Fitting a helical minibinder to a CENP-V/GFA domain

How can helices grip a surface of strands and loops where nonpolar side chains lie beside charged ones and exposed backbone? Covering the nonpolar patches releases water, but any polar group buried along the way needs a new partner. This is the problem posed by the target, a CENP-V/GFA domain-containing protein from Aspergillaceae.

Target sequence: MPTATCACNAVRIEFAEACVCHCLECRKSSGSTHGLNLIVPGVGFLISGNPTAFSYKANSGCRVNRYFCSKCGINLYSDAEGVPVKFVKSGAVDDLVLDECNPNIEFFVRRRPAWQGSITGAEQKDDM

Starting binder, 68 residues: GHSPEKRRLYYALSLEFYRAFIRMLKRGASPEEMRQFRRIMAAFVRAYNENGSEATLYAIFREMLRLQ

A model of the two together, with the target as the first chain:
């Protein structure tokens, strides 16, 4: 079962589903054209260590928290009020078998660069 | 604390909330439907944290099912 850790092994998490998000927050926090996120159940989500949160209001009005390691700066996951999932940055998952993580959903696809194709088989959504 | 039975129920129903959330994302639920889902989920978590009865947890869960 895949787990995620920051570079210093302070935090661990568990896997469920994969998605690609082209929103500006995911673009900035991933340092790429998109974020590749794992959507995991919030219940049973285990954190060791003490990640730092950056909180903001999304356009939906819902408060979103982005969590990162204060020691090494690695972005780890995000959550939101009343949402039963964590959005885990795939890059934080040490033993991730990427060939088994086909994204099932792409969010904010109007922002996808023209030179970047859609993911075959993934739902294509204009927002979240 | 919570009895083992209530903890198991909370975990099981929370996984159903997760599955419902995924279904709503895939079908393109409206912003209004998503706001209602978040309200119901918050009530579910609050009821558990305040040691609400299993019947209360089921009632809130059934309310979530009506959005499906």
């Amino acid at each position: 079962m895949p787990t995620a850790t920051c570079a210093c092994n302070a935090v661990r998490i568990e896997f469920a589903e994969a998605c690609v998000c082209h929103c500006l927050e995911c673009r900035k926090s991933s340092g790429s054209t998109h974020g590749l996120n794992l959507i995991v159940p919030g219940v049973g989500f285990l954190i060791s260590g003490n990640p730092t949160a950056f909180s903001y209001k999304a356009n939906s009005g819902c408060r979103v928290n982005r969590y990162f390691c204060s020691k090494c700066g690695i972005n780890l996951y995000s959550d939101a009020e009343g949402v039963p999932v964590k959005f885990v940055k795939s890059g934080a998952v040490d033993d991730l078998v990427l060939d088994e993580c086909n994204p099932n959903i792409e969010f904010f696809v109007r922002r996808r660069p023209a030179w970047q194709g859609s993911i075959t088989g993934a739902e294509q959504k204009d927002d979240m | 604390g919570h009895s083992p039975e209530k903890r198991r129920l909370y975990y099981a129903l929370s996984l159903e909330f997760y599955r419902a959330f995924i279904r709503m994302l895939k079908r393109g639920a409206s912003p209004e439907e998503m706001r209602q889902f978040r309200r119901i989920m918050a009530a579910f978590v609050r009821a558990y944290n305040e040691n609400g009865s299993e019947a209360t947890l089921y009632a809130i869960f059934r309310e979530m099912l009506r959005l499906q």

All structures and effects here come from computation, not from experiment. Each mutant is made from the best design so far and compared with it. Substitutions always refer to the binder, whose first and second helices face the target.

Q: How does Y11W + F17Y + I22A + R38Y fare?

A: The calculation strongly disfavors it. The original residues meet target V43, P84, I39 and, for binder R38, the patch of C62, G82 and V83. The mutant has no reliable pose, so the loss cannot be traced to one site.

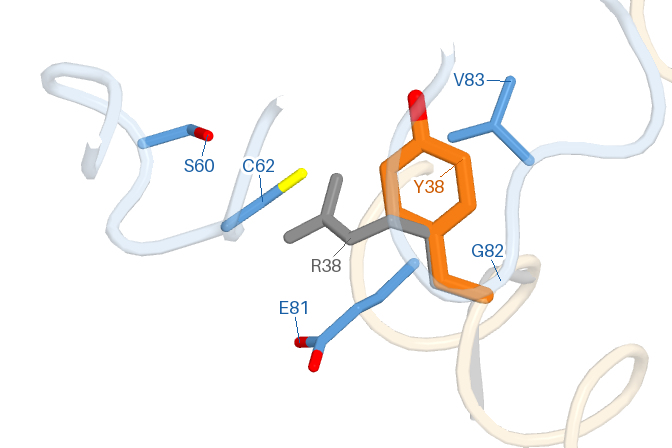
R38Y, overlaid on the earlier pose near target C62, G82 and V83, with the old side chain gray, the new orange and target residues blue. In every panel, a dashed line is a polar contact in that particular model; the text follows the consensus of the predictions, so the two can differ.

Q: What about I22L alone, in the first helix?

A: It is disfavored. Isoleucine rests against target I39, and leucine only moves the branch point, yet the model cannot place this mutant with confidence. The contacts leave the reason open.

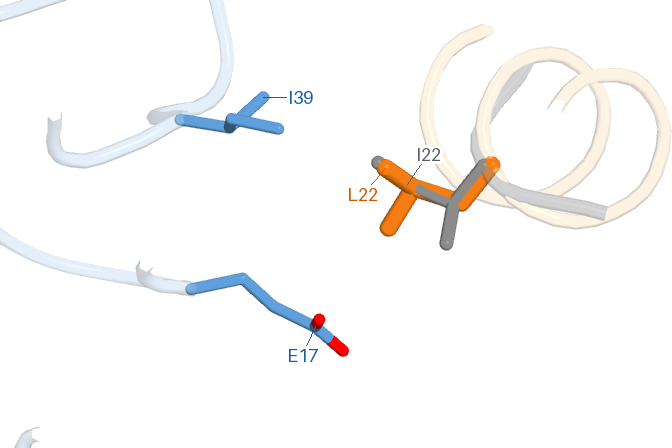
I22L, overlaid on the earlier pose near target E17 and I39.

Q: What does Y10M + S14A do?

A: This pair is heavily disfavored. Binder S14 lies against target V43, which binder Y10 only grazes. Both hydroxyls and a ring are removed, but no dependable pose emerges to show which matters.

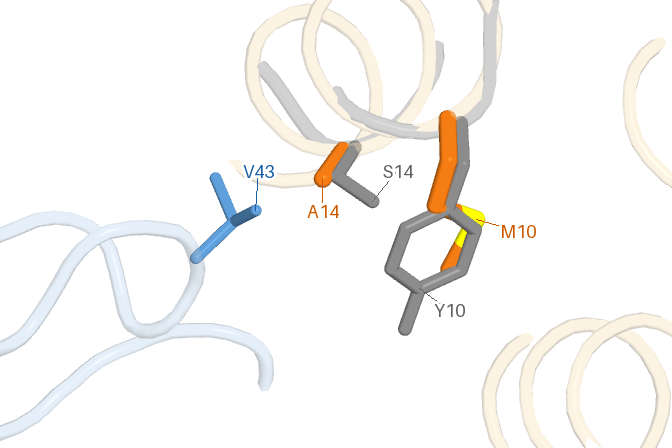
S14A and Y10M, overlaid on the earlier pose near target V43.

Q: How is F17I + Y18H + R38H + M41T judged?

A: The calculation disfavors it. Binder Y18 hydrogen-bonds to the backbone of target I39, while the other three cover the target loop from G82 to P84. Shorter side chains may cover less of it, though the mutant's placement is uncertain.

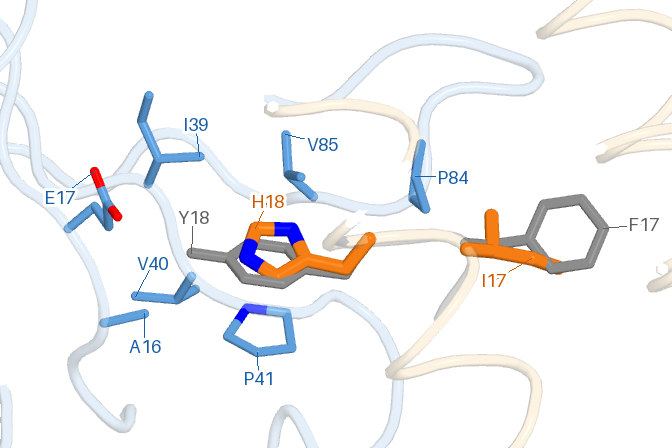
Y18H and F17I, overlaid on the earlier pose near target I39, P41 and P84.

Q: What follows from F21W, in the first helix?

A: It is strongly favored and becomes the best design so far. Phenylalanine sits on target V83, P84 and V85, whereas the larger indole reaches target M128 in a shifted pose. Binder R7 and Y10 gain target V43 and binder Y11 gains target P41, while binder S14 and L15 leave V43 and binder Y18 loses its hydrogen bond. The benefit may come from this reseating as well as from the extra nonpolar surface.

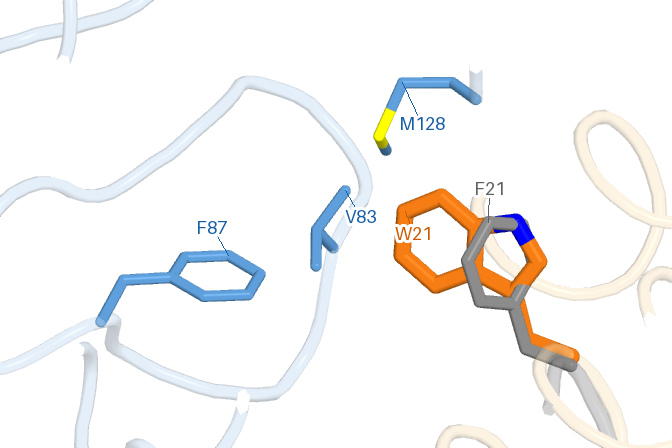
F21W near target V83, F87 and M128, with the old binder overlaid on the new pose.

Q: What happens with I22K + L25W?

A: The mutant is disfavored. Lysine keeps the contact with target I105, adding a salt bridge to target E17 and a hydrogen bond to target N104. Tryptophan retains leucine's contacts and adds others, including a hydrogen bond to the backbone of target M128. These gains do not explain the result, although stripping water from polar groups may cost more than their new bonds repay.

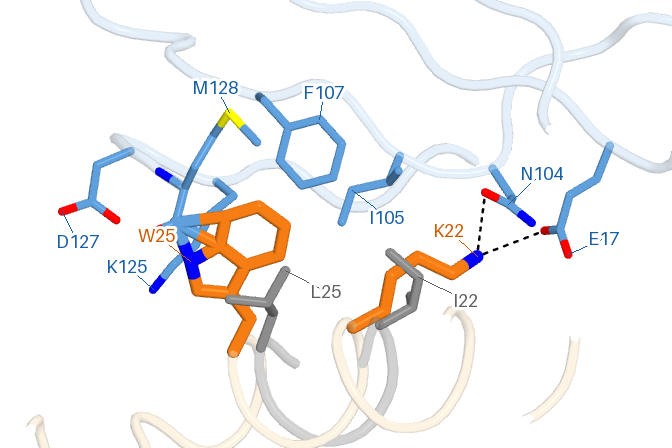
L25W and I22K near target E17, N104, F107 and M128.

Q: Where does Y11R + L15K + I22M + F44Y land?

A: It is disfavored by the calculation. Binder Y11 covers target P41, V43 and G44, but arginine merely brushes V43. As the pose shifts, binder position 15 trades target P41 for V43, position 22 leaves target I105, and position 44 leaves target P84. Thinner nonpolar packing is a plausible cause.

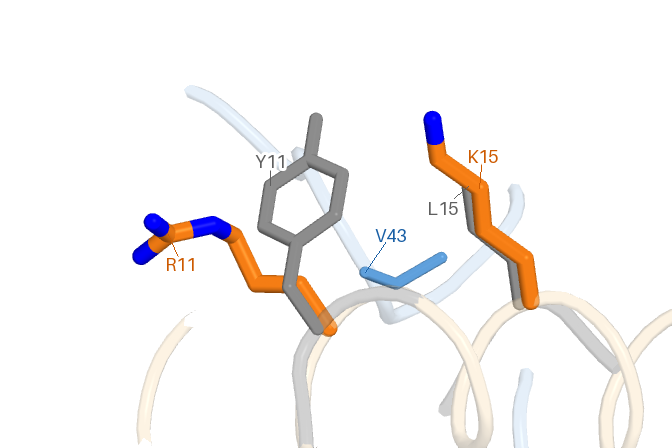
Y11R and L15K near target V43, with the old binder overlaid on the new pose.

Q: And L15K + M41T + A42I + F44M?

A: The calculation strongly disfavors these. Isoleucine gains target E81 and G82, but lysine almost loses target P41, threonine exchanges target V83 for G82, and methionine leaves target P84. The binder also moves, breaking a salt bridge between its R19 and target E17. Any of these losses could contribute.

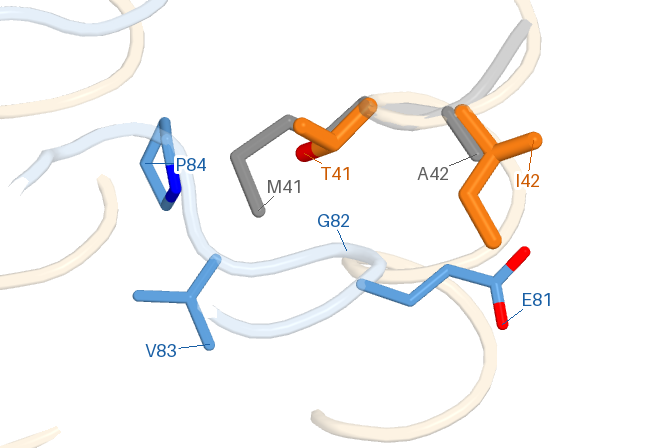
M41T and A42I near target E81 to P84, with the old binder overlaid on the new pose.

Q: What is the effect of L15I alone?

A: It is sharply disfavored. Leucine packs against target P41, while isoleucine makes no lasting contact. Branching next to the backbone probably reaches the proline less well, and it is also less suited to a helix.

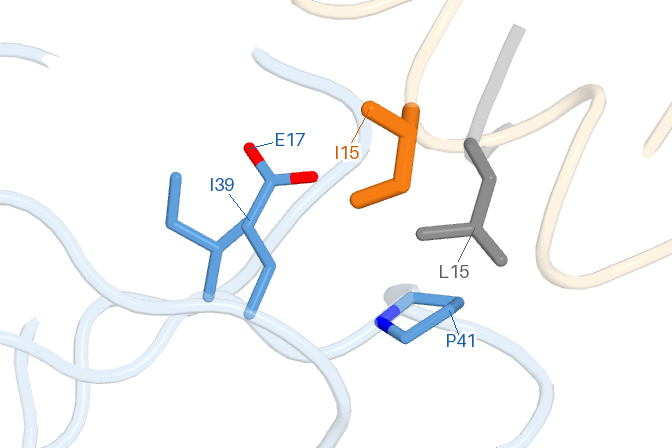
L15I near target E17, I39 and P41.

Q: How does I22L + M41F compare?

A: The calculation favors it, and both substitutions are carried forward. Phenylalanine adds target G82 to methionine's V83 and P84, and a flat ring should suit the exposed backbone of a glycine loop. Binder position 22 moves from target I105 to E17, and the shifted pose returns binder S14 and L15 to target V43. I22L alone was disfavored in the starting design, so its partner or the new background may make the difference.

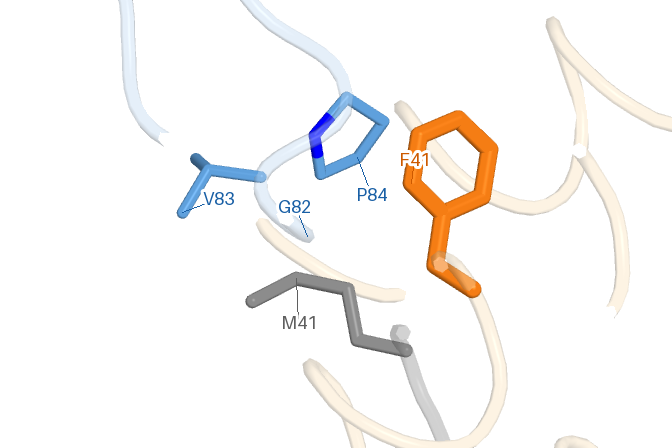
M41F near target G82, V83 and P84.

Q: What comes of L22K + F41M?

A: This mutant is strongly disfavored. Lysine again bonds to target E17 and N104, but methionine holds only target P84, where the ring also covers G82 and V83. The pose shifts, taking binder S14 and L15 off target V43. Apparently the new polar bonds do not offset the lost packing.

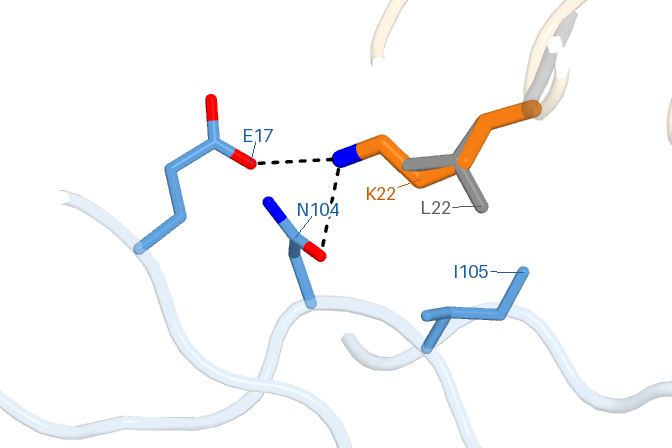
L22K near target E17, N104 and I105, with the old binder overlaid on the new pose.

Q: What does A42T, in the second helix, change?

A: The calculation is essentially indifferent, and alanine stays. Either residue only skims target G82, so the added hydroxyl and methyl seem to have little to work with.

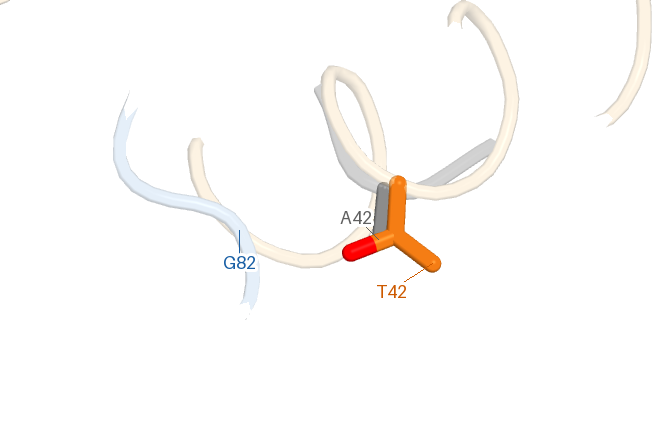
A42T near target G82.

Q: What is the verdict on S14T + Y18R + R38L + F41W?

A: It is heavily disfavored, and no reliable pose is found. By now binder Y18 has regained its hydrogen bond to target I39 and lies among nonpolar target residues, including P41 and V85. A charge may be unwelcome there, but the other three substitutions also alter packing, at target V43 and around target G82.

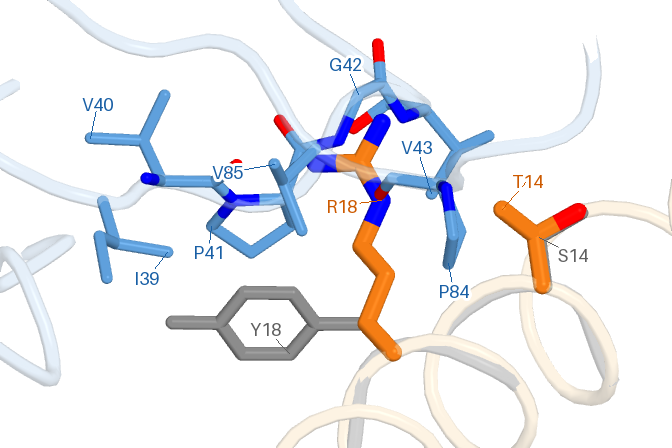
Y18R and S14T, overlaid on the earlier pose near target I39, P41 and V43.

Q: How does Y18A + K26R + A42S + E63R turn out?

A: It is favored, and all four join the best design so far. Alanine gives up tyrosine's hydrogen bond and broad packing but sits against target F15, P41 and P84. Lysine pairs only with target E17, whereas arginine, with its wider charged head, bridges target E17 and E123 and lies on target I105. Serine still just skims target G82, and binder position 63, in the third helix, stays clear of the target. The double salt bridge is an appealing explanation, but no mutant isolates it.

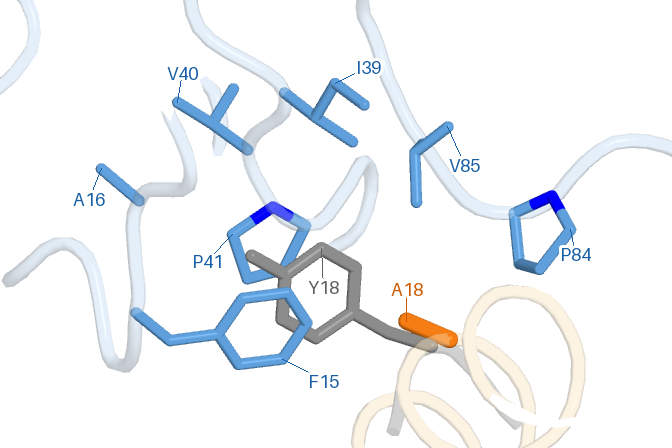
Y18A near target F15, I39, P41 and P84.

Q: What about L15I + A18K + L25V + F37W?

A: The calculation strongly disfavors it. The replaced residues pack against target P41, P84, F107 and M128, among others, and the mutant cannot be placed reliably. It repeats the costly L15I and puts a long, charged side chain at a nonpolar spot, so several causes are possible.

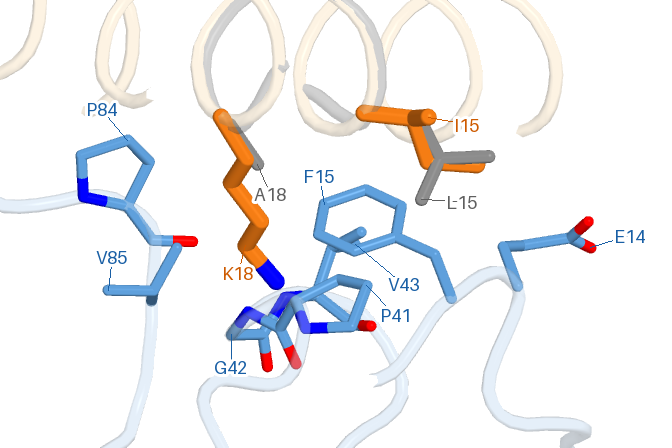
A18K and L15I, overlaid on the earlier pose near target F15, P41 and P84.

Q: How is Y11F + R38I received?

A: It is disfavored. Phenylalanine keeps tyrosine's contact with target V43. Isoleucine keeps target G82 and V83 but loses C62, which the longer arginine reaches. That lost reach is the likelier cause, though the two are not tested separately.

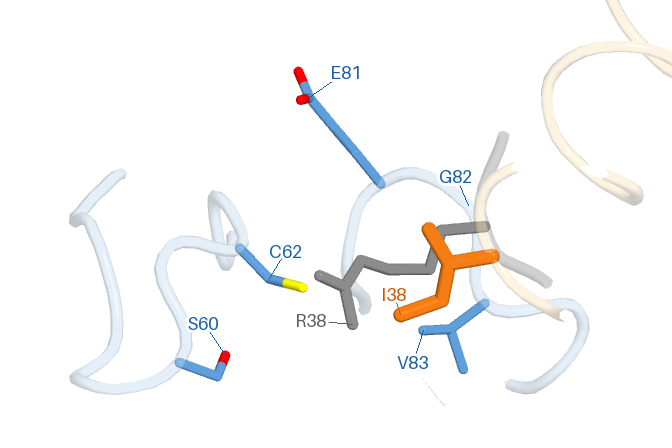
R38I near target C62, G82 and V83.

Q: What does Y11R do by itself?

A: It is neither favored nor disfavored, so tyrosine remains. Arginine also leans on target V43, presumably through its aliphatic stem, which suggests that this position needs no ring in the present pose.

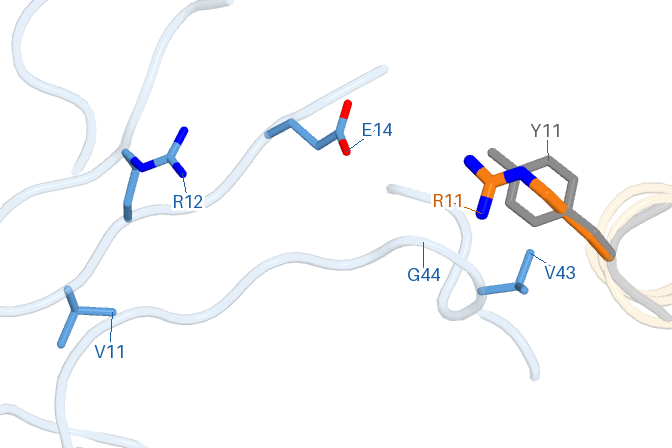
Y11R near target R12, E14 and V43.

The best design overall carries Y18A + F21W + I22L + K26R + M41F + A42S + E63R. The calculation strongly favors it over the start and predicts its interface with confidence.

Final binder: GHSPEKRRLYYALSLEFARAWLRMLRRGASPEEMRQFRRIFSAFVRAYNENGSEATLYAIFRRMLRLQ

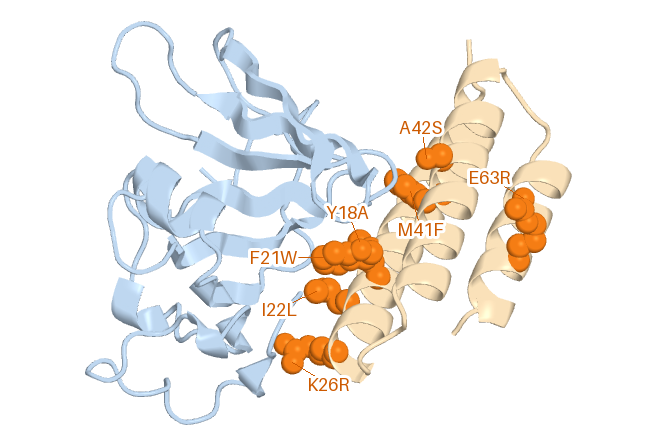
The final complex, with the target pale blue, the binder pale orange and side chains that differ from the start as orange spheres.

For this target, the predictions favor aromatic cover over the stretch from G82 to F87. Binder W21, the only gain isolated by a single substitution, finally rests on target V83, P84, V85 and F87, with binder F17, F37 and F41 also meeting target P84. Binder L15 suits target P41 and V43, while binder L22 and L25 cover target I39, F107 and M128. A long arginine at binder position 38 reaches target C62. The favored design also has a small residue at binder position 18 and an arginine at 26 between target E17 and E123, although these arrive together. Binder positions 11 and 42 tolerate some variation.

The predictions argue against isoleucine at binder position 15. With less certainty, since each comes with other substitutions, they also discourage a positive charge at 15, 18 or 22 and replacing the arginine at 38. An added salt bridge or hydrogen bond does not by itself ensure better predicted binding.